# Mutating a nanobody against a Streptomyces oxidoreductase

The target is an SDR family oxidoreductase from Streptomyces, and the sequence used here may be just one domain of it.

Target sequence: MTAPPLSGLRAVVTGGASGIGLAVARMLDAHGVAVAVLDRNADAVPGTLTALRADVGDDASVREAVGAAAATLGGIDILVNNAGIGAAGTVEDNPDDQWHDVLDVNVLGVVRTTRAALPPL

The binder is a nanobody (VHH) of 124 residues.

Starting sequence: DVQLVESGGGLVQPGGSLRLSCAYSGSVPRIRFMDWYRQAPGKERELVAGIYVKSSNKADSTNYADSVKGRFTISRDSAKNTVYLQMNSLKPEDTAVYYCNAELYRDYKQVSYWGQGTQVTVSS

Co-folded model of the target and the binder:
């Protein structure tokens, strides 16, 4: 038997405290990847994973959390940009500021996280 | 260090209201997350409400436990360095010690600070 091909790599997963993000984090961990989960609420994260509070809607928060992840893991090899929000309802019911929030988190959040992770990558 | 002091707890009848305050102070202005937790006797501490402080001029984001949605409101007054929990339509099940929590980063490490707690008792 050979070691898993991902063993020894270091990953950051945004939105990793629940749903798909947590499933990704757990799968990476099972393959020997050192994982840091970034989420606004990290209380539910298993104790074997590094859990860091981060708001991808805020550049300073992202820089601090990614910096802590890099310091804890010793670097970053993989970035999973999973954090996102939705706008429930219909087009006529959702105001423009709600759509701006969705774009800020889902699009600019990816930019913020990727920008912060480039130096350690 | 960050110091947190809760106030506003007390005895109230069911259906009543209380407003909790958490005054924060210290030499570290970089608080990003402030939360209210509660712990009822014999139960684990649970998140009640959280506020995510933006570094930009955008409004803070908030989050609520399902059990308090529509009844509790978390807010922040940055000029007074205080976070509030407005608790309406109180039920006996809300009886607990309420704790304020702040989380921030220092030297690439996540650091958490807790207040001493304030007792809320909802009883007829």

The target's site includes a strand carrying A51, L52 and R53, loop residues such as R40, D55 and D58, and a helix running through E64, G67, A68 and A71. Numbering is sequential along each chain, with no antibody scheme applied.

All structures and binding outcomes here are computed, not measured. Each mutant is built on the best design so far, called the working design, and compared with it.

## Y105R

If you try Y105R in the binder, what do you expect for binding?

Result: A large predicted decline.

In CDR3, Y105 lies against target L52, E64, A65 and A68 and hydrogen bonds to the backbone of target R53. With arginine, the model cannot place the binder reliably. A flexible, charged side chain probably fills this largely nonpolar patch less well than a ring. The starting design stays.

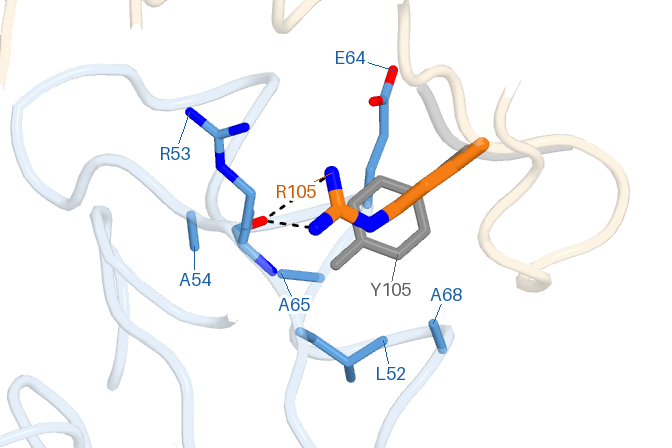
Y105R near target L52, R53, E64, A65 and A68, with the old side chain gray, the new one orange and target residues blue. In every panel, a dashed line is a polar contact in that particular model; some don't hold up in repeat predictions, and the text doesn't count them.

## Y52R, K54Y and Y105N

Which is predicted to bind more tightly, this mutant or the working design?

Result: The working design, by far.

In CDR2, Y52 rests on target R40 and K54 forms a salt bridge with target D55. The mutant puts a positive charge where R40's partner was, removes the bridging charge and takes away the Y105 ring. No dependable pose emerges, and the blame cannot be divided.

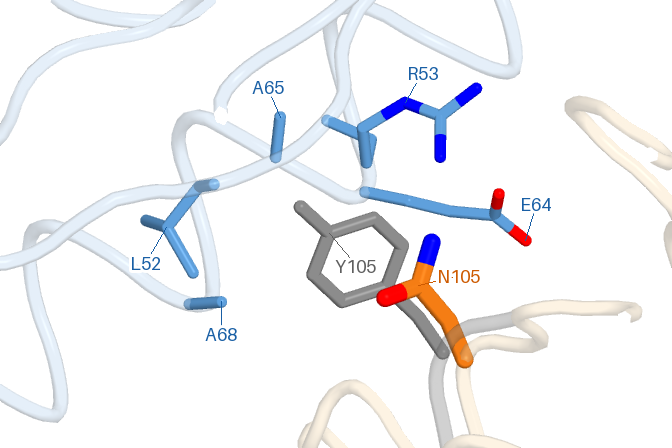
Y105N, laid onto the earlier design's pose, near target L52, R53, E64, A65 and A68.

## K54Q and Y108H

Suppose K54Q and Y108H are present. Is the binder expected to be poorer?

Result: Yes, it is predicted to be poorer.

Q54 still reaches target D55, but a hydrogen bond replaces the salt bridge. In CDR3, Y108 covers target G67 and A71, while the smaller histidine touches only A71. Binder K58 gains a hydrogen bond to the backbone of target G57, evidently too little to compensate. Either mutation could be responsible, and neither is kept.

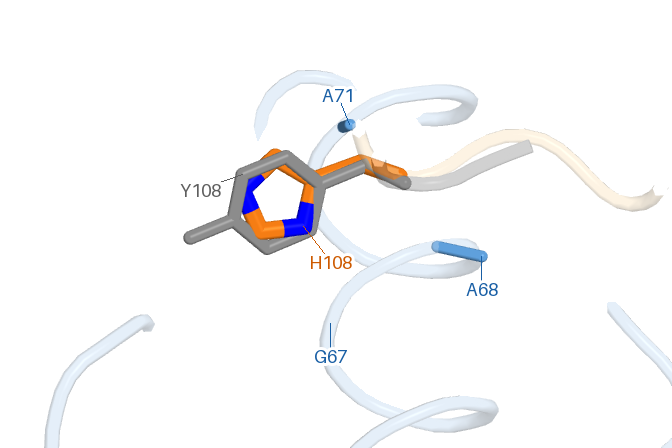
Y108H beside target G67, A68 and A71.

## Y52L, K54G and K58S

Briefly: what do these mutations do to predicted binding?

Result: They impair it severely.

CDR2 gives up the ring against target R40 and the lysines that pair with target D55 and D104. The modelled complex becomes uncertain. Losing positive charge opposite acidic residues is a plausible cause, though no mutation is isolated.

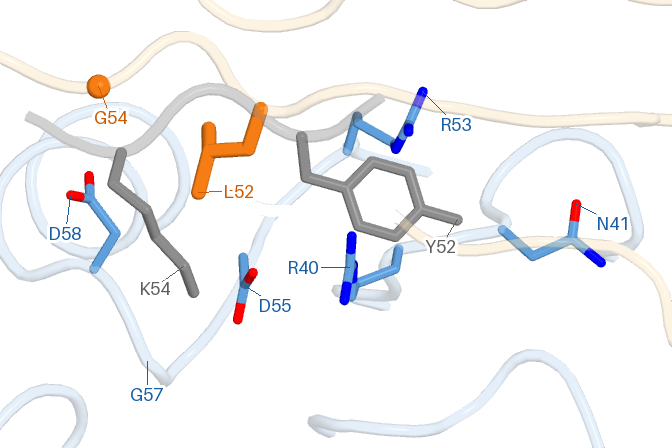
Y52L and K54G near target R40, N41, D55 and D58.

## E103L

How does E103L affect the computed favorability of binding?

Result: It goes up.

In CDR3, E103 forms a salt bridge with target R53, and leucine packs against that arginine instead. Binder Q110 loses its packing on R53 and its hydrogen bond to the backbone of target A51, yet the design improves.

Arginine offers a hydrocarbon stem as well as a charge. Since binder D35 already pairs with R53, nonpolar cover may be worth more than another acid. E103L joins the working design.

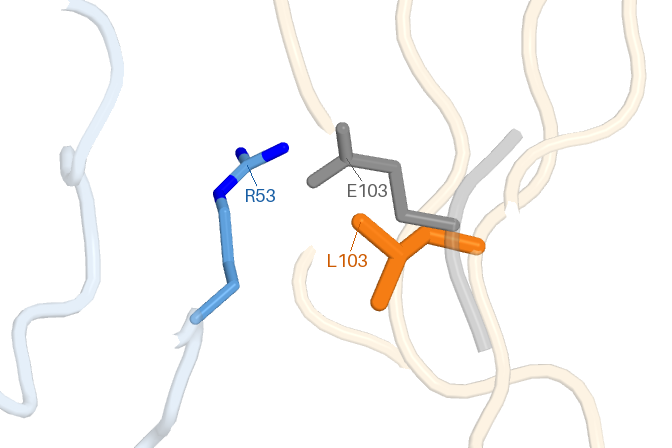
E103L next to target R53.

## G50M and Y52S

Rate this pair for predicted binding: helps, hurts or neutral?

Result: It helps.

G50 has no lasting target contact, whereas methionine reaches target R40, which binder F33 now touches too. Y52 gives up its packing on R40 and a hydrogen bond to target N41, and the serine replacing it sits against target D55 and hydrogen bonds to it. Binder N63 also loses its bond to N41, while binder K58 gains one to the backbone of target G57.

These CDR2 mutations seem complementary, with methionine taking over R40 and serine serving D55. Both carry forward.

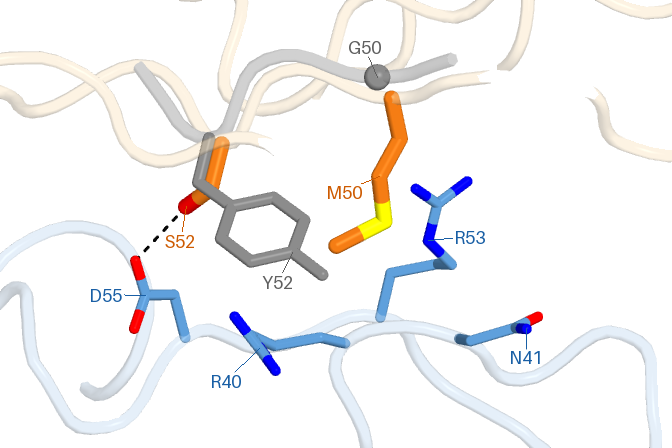
G50M and Y52S among target R40, N41, R53 and D55.

## R32D, F33Q and K109Y

If you try these mutations together, what do you anticipate?

Result: A steep decline in predicted binding.

In CDR1, R32 touches target S61 and pairs with target E64, while F33 lies against target R40, R53 and A54. K109, in CDR3, only grazes target A68. The mutant has no convincing pose. An acid facing E64 and the loss of the ring are the likelier culprits, but neither is tested alone.

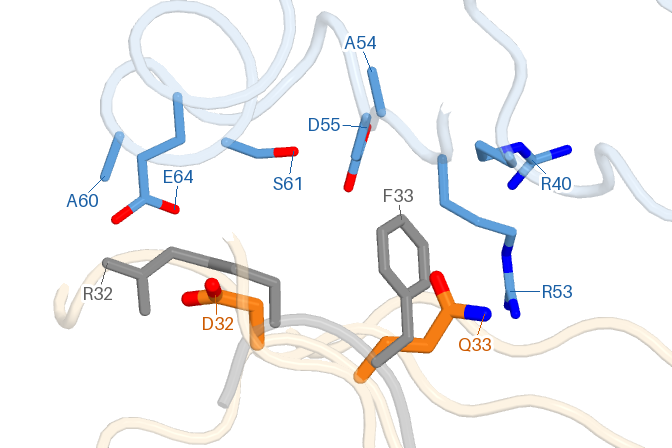
R32D and F33Q, laid onto the earlier design's pose, near target R40, R53, A54, S61 and E64.

## S52R, K58T and Y108M

Compare this mutant with the working design: which does the model favor?

Result: The working design, by a wide margin.

Arginine may be too bulky for the place where S52 meets target D55. Threonine cannot reproduce K58's salt bridge to target D104, although it removes a like charge near target R112. Methionine replaces the ring over target G67 and A71. With no reliable pose, these explanations remain guesses.

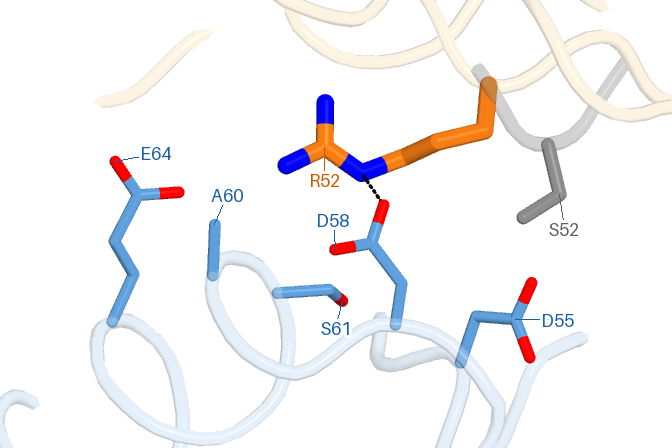
S52R near target D55, D58, A60, S61 and E64.

## Y108H

Suppose Y108H is the only mutation. Does predicted binding get worse?

Result: No, it is about as good as before.

Histidine again keeps the contact with target A71 and drops the one with G67. That this costs so little points to K54Q as the trouble in the earlier pair, although the working design has changed since. Y108 stays for now.

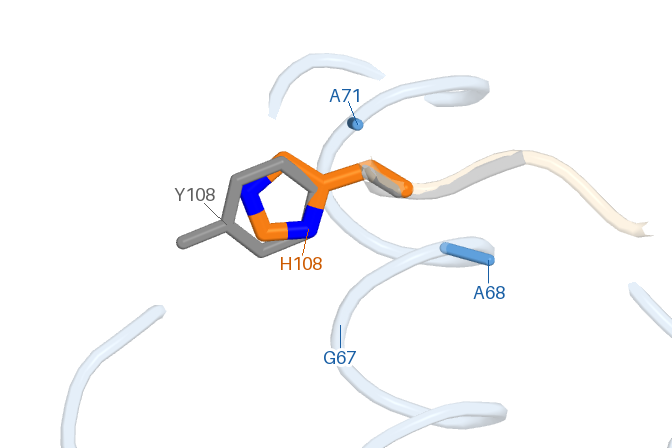
Y108H alongside target G67, A68 and A71.

## L103E and Q110Y

Briefly: L103E with Q110Y, and predicted binding?

Result: They impair it greatly.

Glutamate restores the salt bridge to target R53, undoing an earlier gain. In CDR3, Q110 hydrogen bonds to the backbone of target A51 and R53 and touches L52, but tyrosine merely leans on R53. Binder F33 also loses target R40, while binder Y108 picks up target A68. Glutamine's amide suits a strand's exposed backbone, so its loss probably adds to the damage.

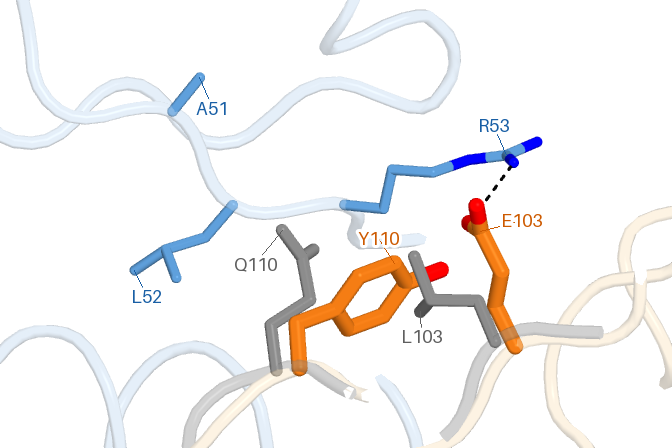
L103E and Q110Y beside target A51, L52 and R53.

## P29S

How does P29S change the computed favorability of binding?

Result: It is essentially unaffected.

Neither proline nor serine at this CDR1 position makes steady contact with the target, which fits the outcome. The working design keeps P29.

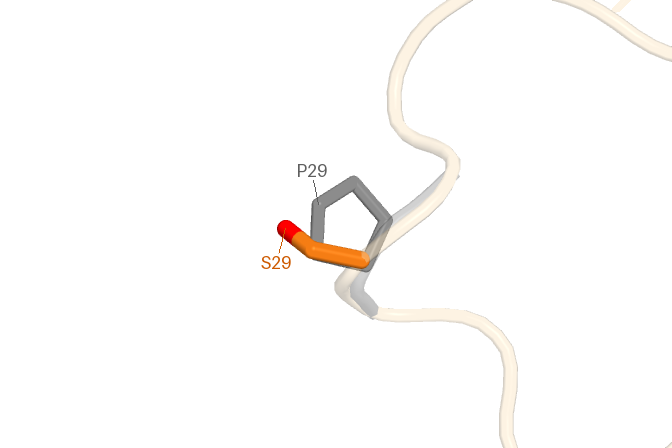
P29S, with no target residue close enough to be drawn.

## S55V

Rate S55V for predicted binding: helps, hurts or neutral?

Result: It hurts badly.

S55, in CDR2, hydrogen bonds to target D58 through both side chain and backbone. Valine loses these bonds and touches target A60 instead. Other contacts shift: binder R32 moves its packing from target S61 to E64, binder F33 leaves target R40, and the binder's own S61 bonds to target D55. A small hydroxyl seems to suit D58 far better than a branched hydrocarbon.

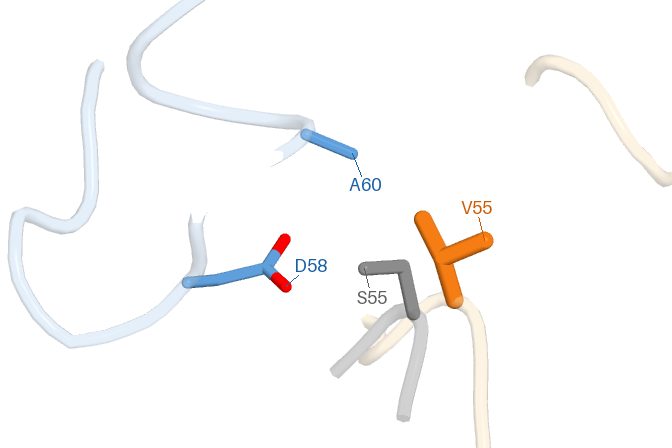
S55V near target D58 and A60.

## K54S, S55L and Y108F

What outcome do you expect from this combination?

Result: A large drop in predicted binding.

The mutations remove the charge facing target D55, the hydroxyl facing target D58 and the hydroxyl of the ring over target G67 and A71. The model finds no trustworthy arrangement. Earlier mutants make the CDR2 changes the stronger suspects.

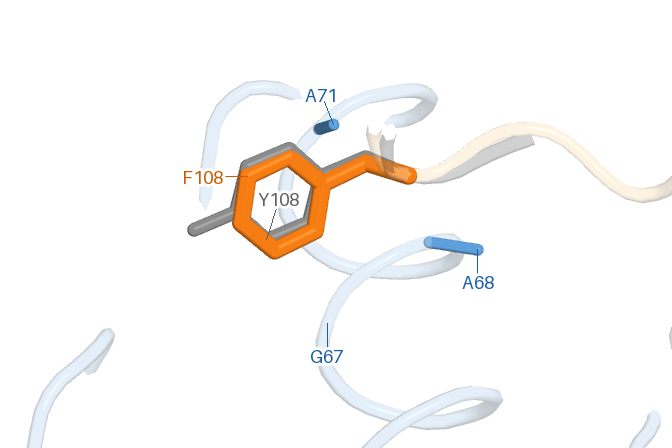
Y108F near target G67, A68 and A71.

## F33L and S55G

Which is modelled as the tighter binder, this mutant or the working design?

Result: The working design, by a long way.

Leucine offers less flat surface than F33 to target R40, R53 and A54. Glycine has no hydroxyl for target D58 and may loosen the loop. The pose is no longer well defined, and either change could explain that.

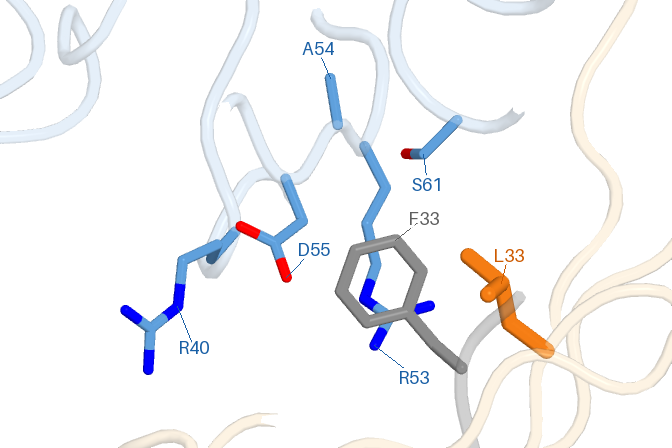
F33L near target R40, R53, A54 and D55.

## L103F, Y108H and V111I

Suppose all of these CDR3 mutations are present. Is the binder expected to be poorer?

Result: No, it is predicted to be better.

Phenylalanine packs against target R53 as leucine does, and an aromatic face can interact favorably with arginine's charged group. H108 now touches target A68 as well as G67 and A71. Position 111 stays out of steady contact with either side chain. Since Y108H alone is neutral, L103F is a tempting explanation, but it is not isolated. All three carry forward.

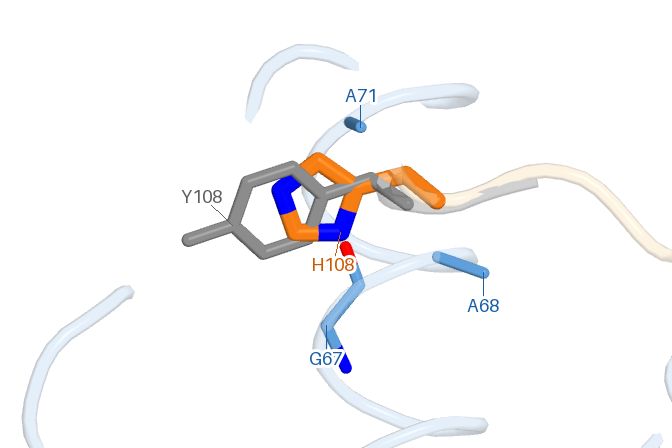
Y108H against target G67, A68 and A71.

## M50G and Q110L

Briefly: what is the predicted effect of M50G with Q110L?

Result: They impair binding sharply.

Glycine gives up target R40, binder F33 loses that contact too, and binder S52 loses its hydrogen bond to target D55. L110 packs against target L52 and R53 but cannot replace glutamine's bonds to the strand's backbone. Added packing between binder Y105 and target L52 does not make up the difference. Both mutations plausibly contribute, and neither is kept.

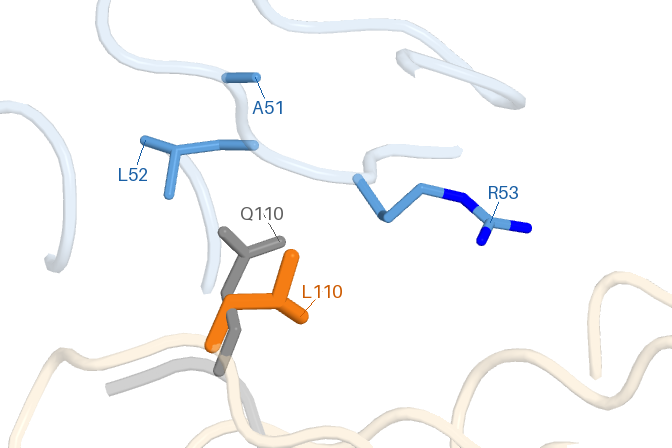
Q110L beside target A51, L52 and R53.

## The final design

The best design carries G50M, Y52S, E103F, Y108H and V111I. It is predicted to bind far better than the start, with a confidently modelled interface.

Final sequence: DVQLVESGGGLVQPGGSLRLSCAYSGSVPRIRFMDWYRQAPGKERELVAMISVKSSNKADSTNYADSVKGRFTISRDSAKNTVYLQMNSLKPEDTAVYYCNAFLYRDHKQISYWGQGTQVTVSS

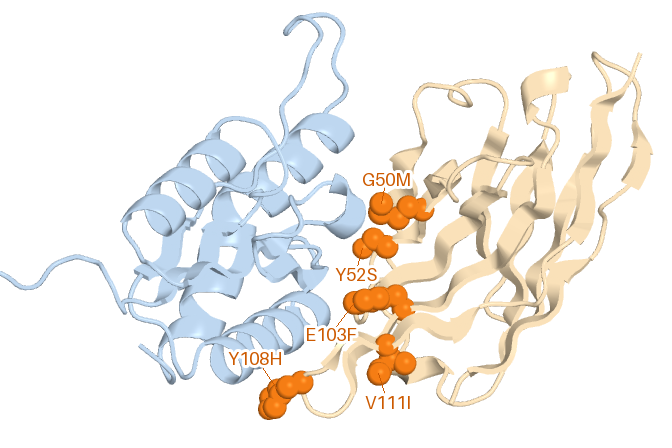
The final complex, with the target pale blue, the binder pale orange and side chains that differ from the start as orange spheres.

## What this target wants

The predictions favor surrounding target R53 with one acid, binder D35, and nonpolar side chains at binder 33 and 103, both phenylalanine in the final design. They favor tyrosine at binder 105, between strand and helix, and glutamine at 110 to bond with the strand's backbone. Binder 108 accepts tyrosine or histidine.

At the target's loops, they favor methionine at binder 50 against R40, together with serine at 52 for D55, and serine at 55 for D58. Binder R32, K54 and K58 supply positive charges for target E64, D55 and D104, though their support comes only from combined mutations.

The predictions argue against glutamate at binder 103, arginine at 105 and valine at 55, and more tentatively against trading Q110 or the CDR2 lysines for side chains that cannot make the same polar contacts.